# Side-chain changes in a minibinder against a Pvc16 N-terminal domain-containing protein

Target, a Pvc16 N-terminal domain-containing protein from Cyanophyceae: MLDDLDSTLKKFLIHGLPDLQNSEETSVSISFELPTEGGMQQKPAINLFLYDVRENLDLRSREWTMQRRGNGTAVKTQPPARVDCSYLITVWVNADDPQQEHHILSKIMKLLFSHSVIPPEMLQGSLQNQELPVVLTSMQSGYLQSPSEFWQVMGGKAKVSLHCTVTIAVPVEKDTGEYPLVLENRPQLSRLS

Starting minibinder, 63 residues: HRKLSALERAAINMMRFAERMMRRNERRRAKHGHKHFTKDDKEFLEFARSIIERARRILKALQ

The two are predicted to dock like this:
Amino acid sequence: MLDDLDSTLKKFLIHGLPDLQNSEETSVSISFELPTEGGMQQKPAINLFLYDVRENLDLRSREWTMQRRGNGTAVKTQPPARVDCSYLITVWVNADDPQQEHHILSKIMKLLFSHSVIPPEMLQGSLQNQELPVVLTSMQSGYLQSPSEFWQVMGGKAKVSLHCTVTIAVPVEKDTGEYPLVLENRPQLSRLS
Amino acid sequence: HRKLSALERAAINMMRFAERMMRRNERRRAKHGHKHFTKDDKEFLEFARSIIERARRILKALQ
Repeated sequence: MLDDLDSTLKKFLIHGLPDLQNSEETSVSISFELPTEGGMQQKPAINLFLYDVRENLDLRSREWTMQRRGNGTAVKTQPPARVDCSYLITVWVNADDPQQEHHILSKIMKLLFSHSVIPPEMLQGSLQNQELPVVLTSMQSGYLQSPSEFWQVMGGKAKVSLHCTVTIAVPVEKDTGEYPLVLENRPQLSRLS
Repeated sequence: HRKLSALERAAINMMRFAERMMRRNERRRAKHGHKHFTKDDKEFLEFARSIIERARRILKALQ
């Protein structure tokens, strides 16, 4: 599922940023590595690093759903878990070109701010089976706790970055049992009248 | 000799989240009498394992 999410984000960025795939210039690669200089094999690159996964309790439905069966019963289904997957987005360009880095970051930011969901046609693999929209949230302050400490661990100067959280639905249970429908348990009242 | 870095903490938190989700799924299956693995259970466990794999790769890269 997370590999399909990476593929989904890759497709979304490629289709949403067609100017970056110009054949006369080095095409921008998309990677999912630790955001380090040594980890960027191809430049220019947009890197998406998954750094946090947590449940979204605000979007989770607490109500079980009832689904009618043709035999006069209904089944309860538990709502899926809503899970926030947070990515740190950085741009890596050839040395001494911060204007290109800023330009690419600005394009990514405009794309993310213009979408509240991943377009369904971008969904890959197991994400094509999502019953709920795949919510895209651009964050000013993501879930990363100590940005300065993070960049020290990466062995370098702090980089300008974007935060993106994708909320997916993860099924936990779909069918727990069958329950009689109340109206079908009362045919005797119509006969007694 | 050193404190856990922010990145090490993030990886550990991801693993703990995956473990909590697996335990919650097991409790729900037991509570509702479901003993076999459904298609949804397989997807859920695959998701949890992929989170753990990502976290392990982060920790390995920091060694």

The binder lays two helices across a largely nonpolar site. Helix 1 runs from target Phe150 and Val153, along the strand spanning target Phe49 to Glu55. Helix 2 covers target Met1, Leu2, Val83, Ile168 and Val170, and reaches the acidic target residues Asp3 and Asp6.

All structures and binding outcomes here are computed predictions, and none comes from an assay.

## 1. Ala6 to Ile

Against the target, Ala6 to Ile makes for a better predicted binder. In helix 1, the alanine rests against target Glu149 and Phe150. Isoleucine keeps target Phe150, reaches target Leu144 and forms a backbone hydrogen bond to target Glu149, while binder Ala61 picks up target Leu34. The larger side chain probably covers nonpolar surface that a methyl group leaves open. This mutant becomes the working design.

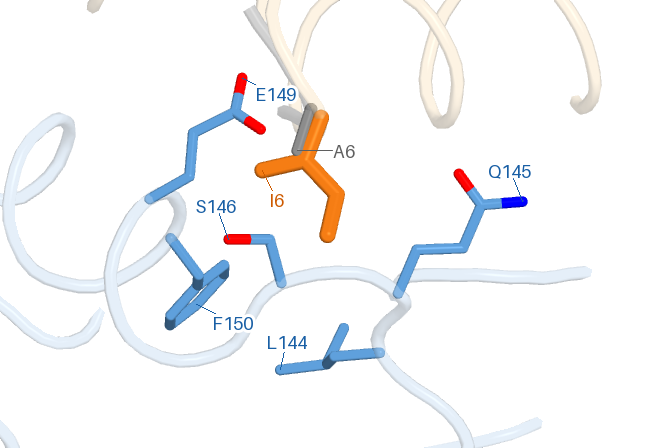
Ala6 to Ile, with the old side chain gray, the new one orange, and target residues including Leu144, Glu149 and Phe150 blue. In every panel, a dashed line is a polar contact in that particular model; the text goes by what most predictions agree on, which may be fewer bonds.

## 2. Ser5 to Lys

Ser5 to Lys appears to impair predicted binding severely. This loop serine only grazes target Glu149 and Val153, and lysine finds no lasting partner. Binder Leu7 gains target Leu34, but binder Ile6 loses both target Leu144 and its hydrogen bond, and binder Met14 loses target Tyr51. The cost may come from unsettling the start of helix 1.

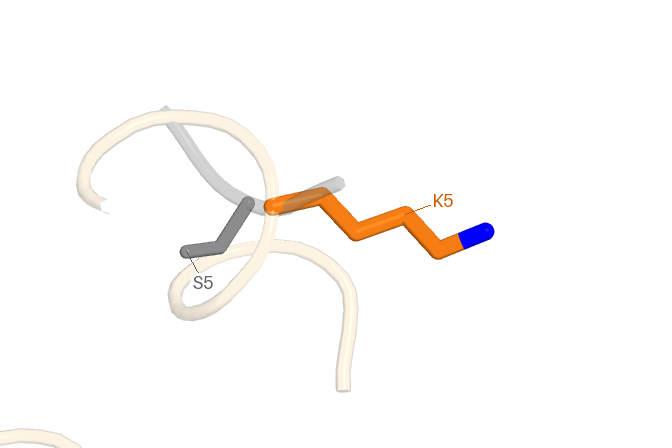
Ser5 to Lys, with the old binder laid onto the new pose and no target residue near enough to draw.

## 3. Arg54 to Gly

With Arg54 to Gly, predicted affinity falls far below that of the working design. From helix 2, the arginine forms salt bridges with target Asp3 and Asp6, lies against target Leu2 and hydrogen-bonds to its backbone. The glycine mutant cannot be placed reliably on the target. Glycine offers none of these side-chain interactions and may also loosen the helix.

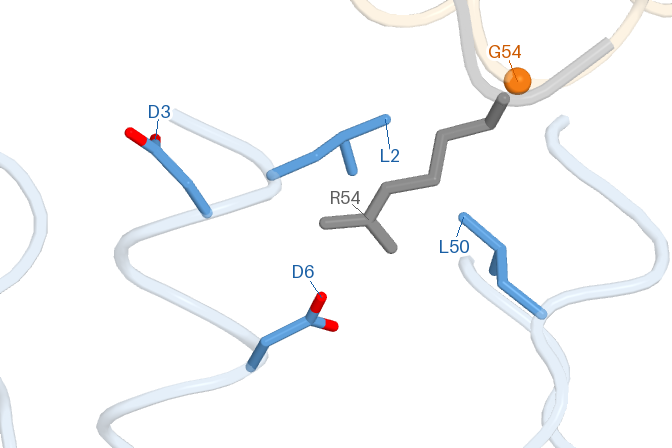
Binder Arg54 to Gly beside target Leu2, Asp3, Asp6 and Leu50.

## 4. Met21 to Tyr

Met21 to Tyr makes for a much worse binder in the prediction. The helix 1 methionine just brushes target Ala81, whereas tyrosine presses against target Ala81 and Val172. Elsewhere, binder Leu7, Met14 and Phe44 lose target Met154, Tyr51 and Val170, respectively. The rigid ring seems to gain its local contact by shifting the rest of the interface.

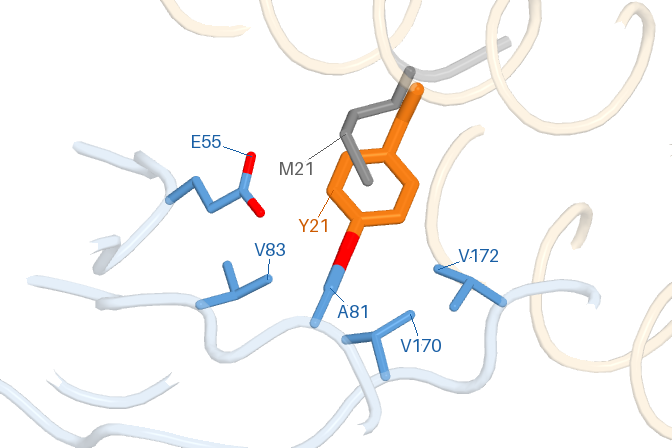
Met21 to Tyr among target residues including Glu55, Ala81 and Val172.

## 5. His34 to Arg

His34 to Arg appears to have little effect on computed binding. The histidine, in the loop between the helices, hydrogen-bonds to target Glu173. Arginine only skims that residue despite its complementary charge, which suggests that the hydrogen bond contributes little. The working design keeps His34.

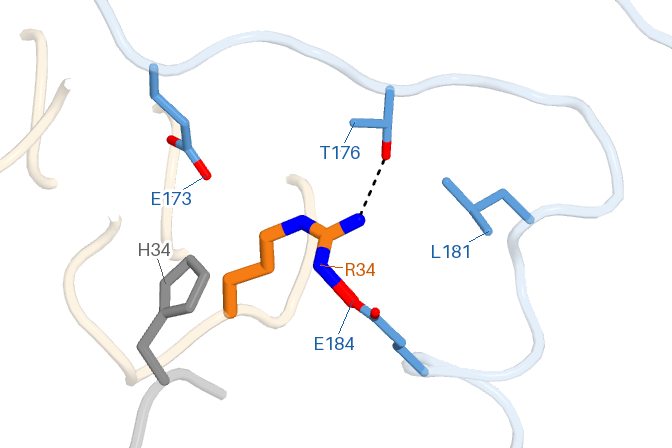
His34 to Arg with target Glu173, Thr176, Leu181 and Glu184.

## 6. Leu4 to Glu

After Leu4 to Glu, predicted affinity stays about level with the working design. Leucine sits in the loop before helix 1, in marginal contact with target Glu149, and glutamate makes no persistent contact. There is apparently little to lose here, and the change is not kept.

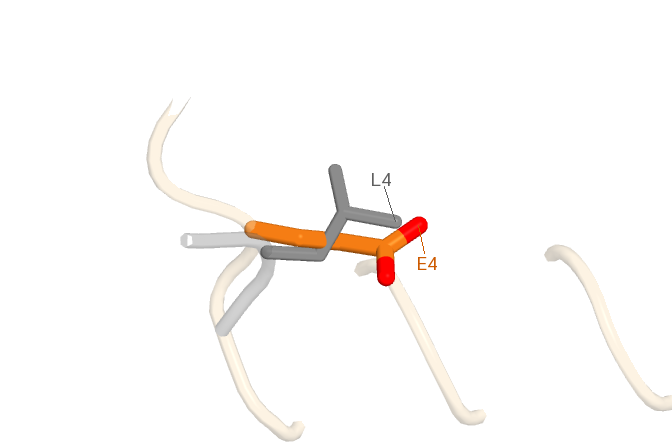
Leu4 to Glu, with no target residue close enough to be shown.

## 7. Met21 to Glu

Against the target, Met21 to Glu makes for a worse predicted binder. A light touch on target Ala81 gives way to a negative charge near target Glu55, and binder Phe44 loses target Val172. Repulsion is a plausible cause. Taken with the tyrosine mutant, this suggests that a flexible, uncharged side chain suits the position.

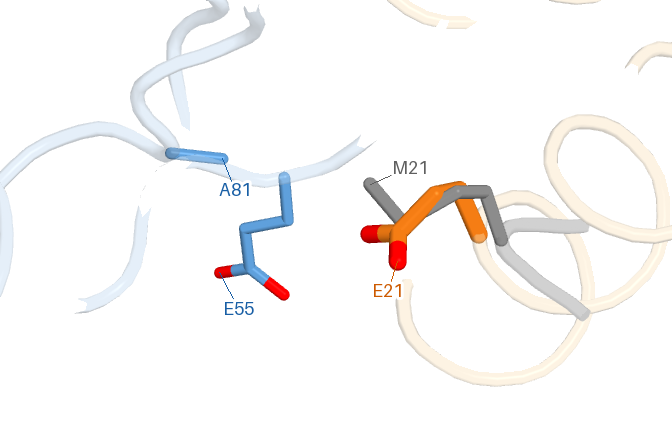
Met21 to Glu next to target Glu55 and Ala81.

## 8. Ile51 to His

Ile51 to His appears to weaken modelled binding greatly. The helix 2 isoleucine sits against target Leu2 and Val53, and with histidine no dependable bound arrangement emerges. A polar, flat ring is probably a poor match for these aliphatic partners, whose side chains cannot satisfy its nitrogens.

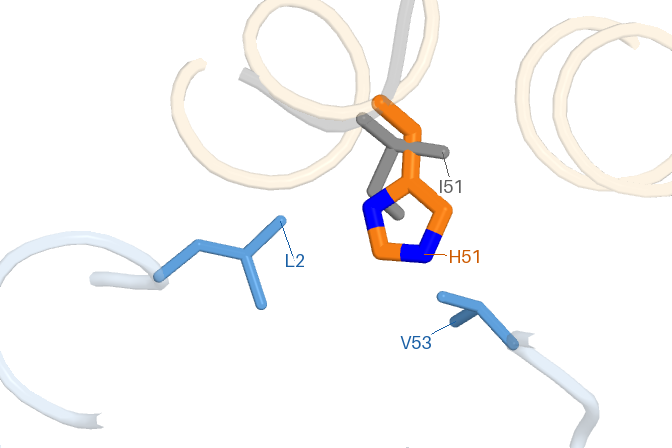
Ile51 to His, laid onto the earlier design's pose, with target Leu2 and Val53.

## 9. Phe47 to Ile

With Phe47 to Ile, predicted affinity is sharply diminished versus the working design. The ring extends from helix 2 into a cluster of target Met1, Leu2, Val83, Ile168 and Val170. Isoleucine retains only target Met1 and Val170, and binder Met14 loses target Tyr51. Being hydrophobic seems insufficient without the reach of the ring.

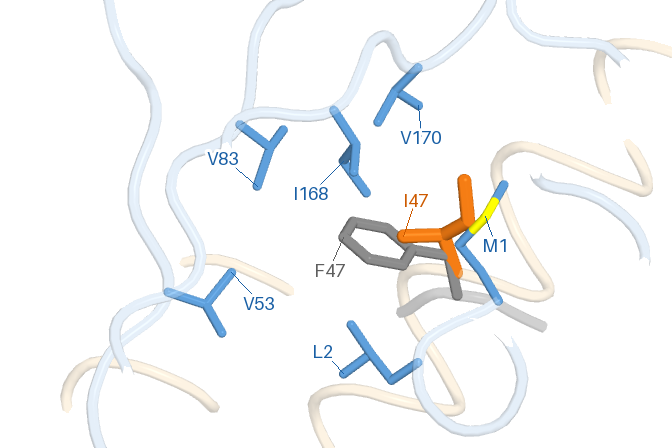
Phe47 to Ile amid target Met1, Leu2, Val53, Val83, Ile168 and Val170.

## 10. Phe47 to Gln

Phe47 to Gln is predicted to make a far worse binder. The mutant yields no trustworthy pose, so its contacts cannot be read. Glutamine would put a polar amide in the nonpolar cluster around target Leu2, Val83 and Ile168. Both replacements point to a need for a large hydrophobic group here.

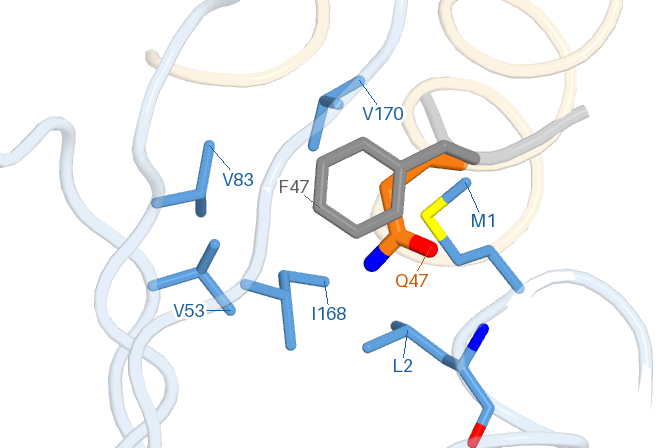
Phe47 to Gln, laid onto the earlier design's pose, with target residues including Leu2, Val83, Ile168 and Val170.

## 11. Phe44 to Trp

Phe44 to Trp appears to leave predicted binding essentially unchanged. Either ring at this helix 2 position lies on target Val170 and Val172. Tryptophan also reaches target Ala81, while binder Ala61 loses target Leu34. There seems to be room for extra bulk but no reward for it, and Phe44 stays.

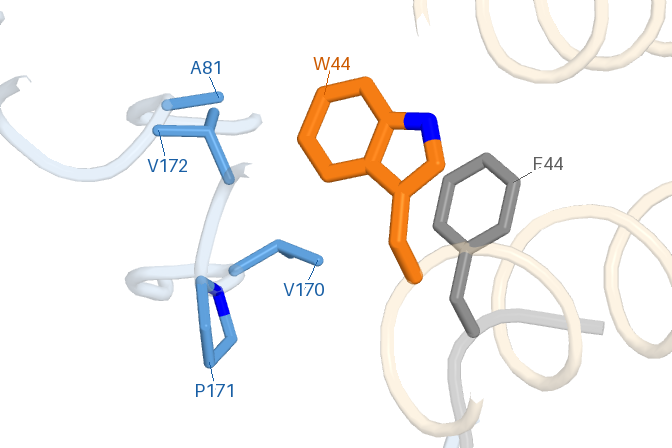
Phe44 to Trp against target Ala81, Val170, Pro171 and Val172.

## 12. Arg24 to Tyr

After Arg24 to Tyr, computed affinity is far lower than in the working design. The helix 1 arginine forms a salt bridge with target Glu55, although it also lies near the like charge of target Arg60. The tyrosine mutant has no convincing placement. Losing the salt bridge, adding a bulky ring, or both may outweigh any relief from repulsion.

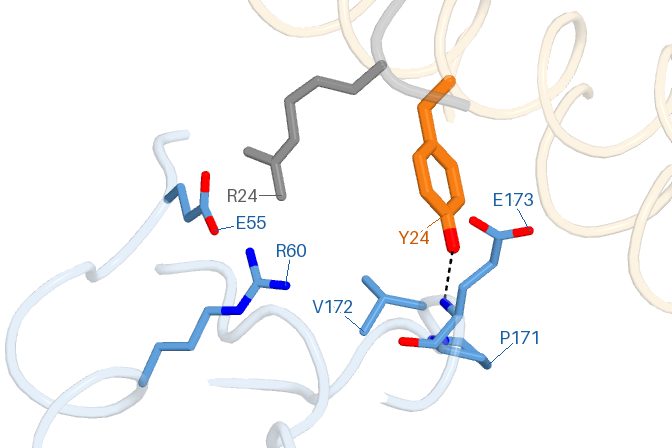
Arg24 to Tyr near target residues including Glu55, Arg60 and Glu173.

## 13. Ile51 to Leu

Against the target, Ile51 to Leu makes for a better binder in the prediction. Leucine meets the same target residues as isoleucine, Leu2 and Val53. Farther away, binder Arg24 and Asn25 gain packing against target Glu173 and Val172, respectively, while binder Met14 loses target Val53.

Unlike histidine, leucine preserves the aliphatic character. Its different branching and greater preference for helices may let the binder settle better, though the local contacts alone do not explain the gain. The working design now carries Ile6 and Leu51.

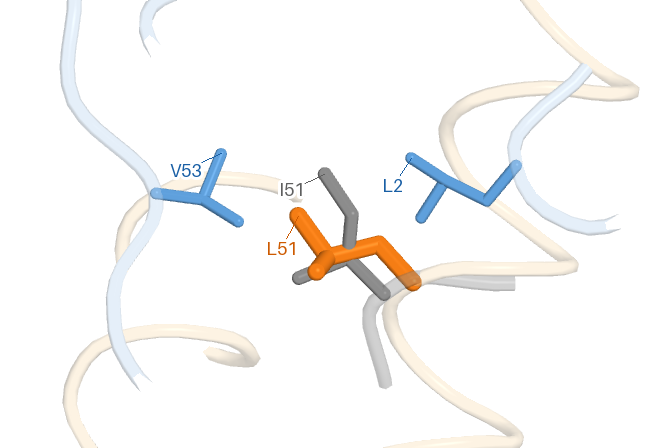
Ile51 to Leu beside target Leu2 and Val53.

## 14. Met14 to Ile

Met14 to Ile appears to impair predicted binding. Methionine extends from helix 1 onto target Leu50 and Tyr51, whereas isoleucine only grazes the strand from target Leu50 to Val53. Binder Ile6 also loses its hydrogen bond to target Glu149, and binder Arg24 loses its packing and salt bridge with target Glu173. The shorter, branched side chain probably cannot span the gap as well.

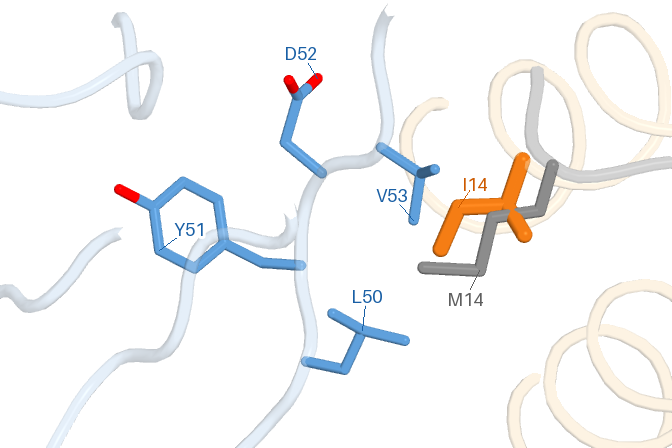
Met14 to Ile along target Leu50, Tyr51, Asp52 and Val53.

## 15. Ala48 to Tyr

With Ala48 to Tyr, expected affinity drops steeply from that of the working design. The helix 2 alanine has no stable target contact, and tyrosine reaches target Val170. Binder Ser5 gains target Val153, and binder Met14 trades target Leu50 for Asp52 and Val53. Meanwhile, binder Met21 and Arg24 lose their packing on target Val172 and Glu173, respectively. The added bulk may push helix 1 out of its preferred position.

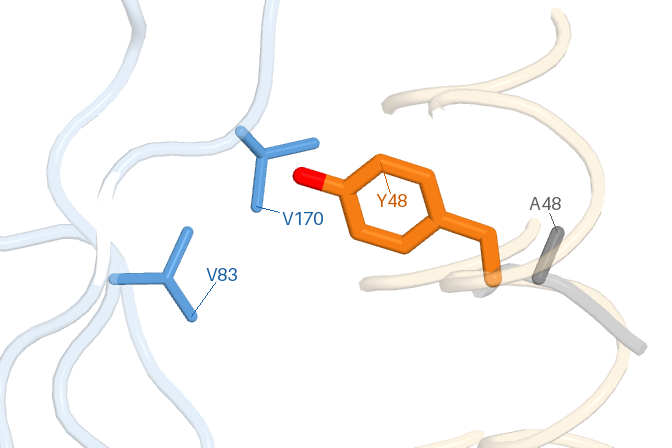
Ala48 to Tyr with target Val83 and Val170.

## 16. Ile58 to Val

Ile58 to Val makes for a much worse predicted binder. Both side chains contact target Phe49 from helix 2, so the local contacts do not account for the size of the loss. At the other end of the interface, binder Met21 loses target Val172, and binder Arg24 loses its packing and salt bridge with target Glu173. Binder Arg29 gains that glutamate, but binder Arg28 and Asp41 approach the like charges of target Arg60 and Glu173. Removing one methyl group may be enough to tilt the binder.

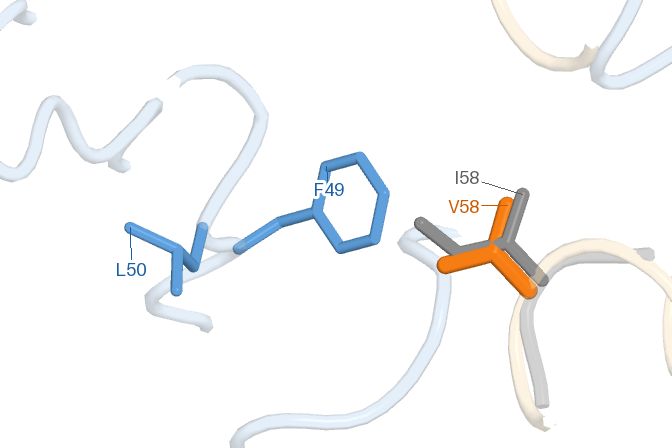
Ile58 to Val next to target Phe49 and Leu50.

## 17. Phe44 to Ala

Phe44 to Ala appears to have almost no effect on modelled binding. Where the ring lies on target Val170 and Val172, alanine only brushes them and target Pro171. Binder Arg24 takes over from binder Asn25 against target Val172, and binder His32 loses a hydrogen bond to target Asp175. With both tryptophan and alanine tolerated, the ring probably contributes little. The change is not carried forward.

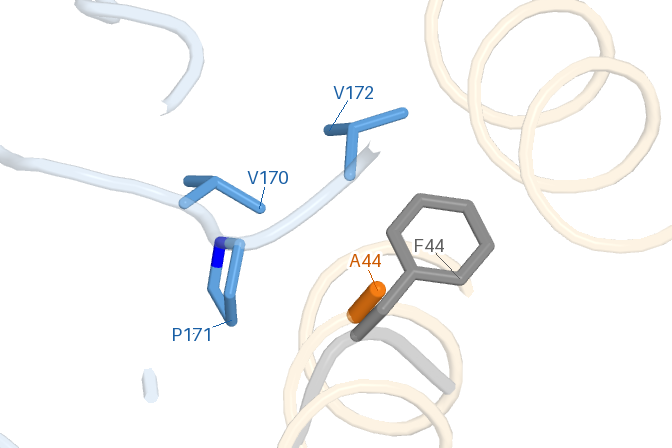
Phe44 to Ala beside target Val170, Pro171 and Val172.

## The final design

The best design combines Ala6 to Ile with Ile51 to Leu. It is predicted to bind far better than the starting design, and its interface is modelled with confidence.

Final sequence: HRKLSILERAAINMMRFAERMMRRNERRRAKHGHKHFTKDDKEFLEFARSLIERARRILKALQ

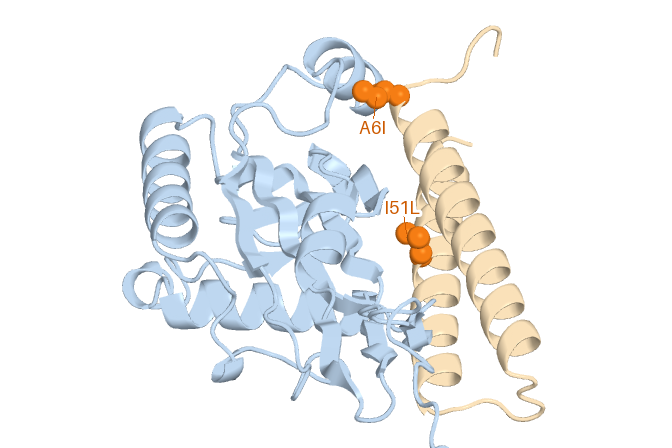
The whole final complex, with the target pale blue, the binder pale orange, and side chains that differ from the start as orange spheres.

## What this target wants from a binder

On binder helix 2, the predictions favor a large hydrophobic ring at position 47, leucine at 51 against target Leu2 and Val53, arginine at 54 for target Asp3 and Asp6, and isoleucine over valine at 58.

On helix 1, they favor isoleucine over alanine at 6 beside target Leu144 and Phe150, flexible methionines at 14 and 21, and arginine at 24 between target Glu55 and Glu173. Binder Leu7 and Phe17 also pack broadly, but no mutant tests them. Binder positions 4, 34 and 44 tolerate the replacements tried without gaining from them.

The predictions argue against polar side chains at binder positions 47 and 51, shorter ones at 14, 47, 54 and 58, an acid at 21 and lysine at 5. They also disfavor tyrosine at 21, 24 and 48. At 21 and 48 the ring adds a local contact while others are lost, so a new contact is best judged by what happens across the whole interface.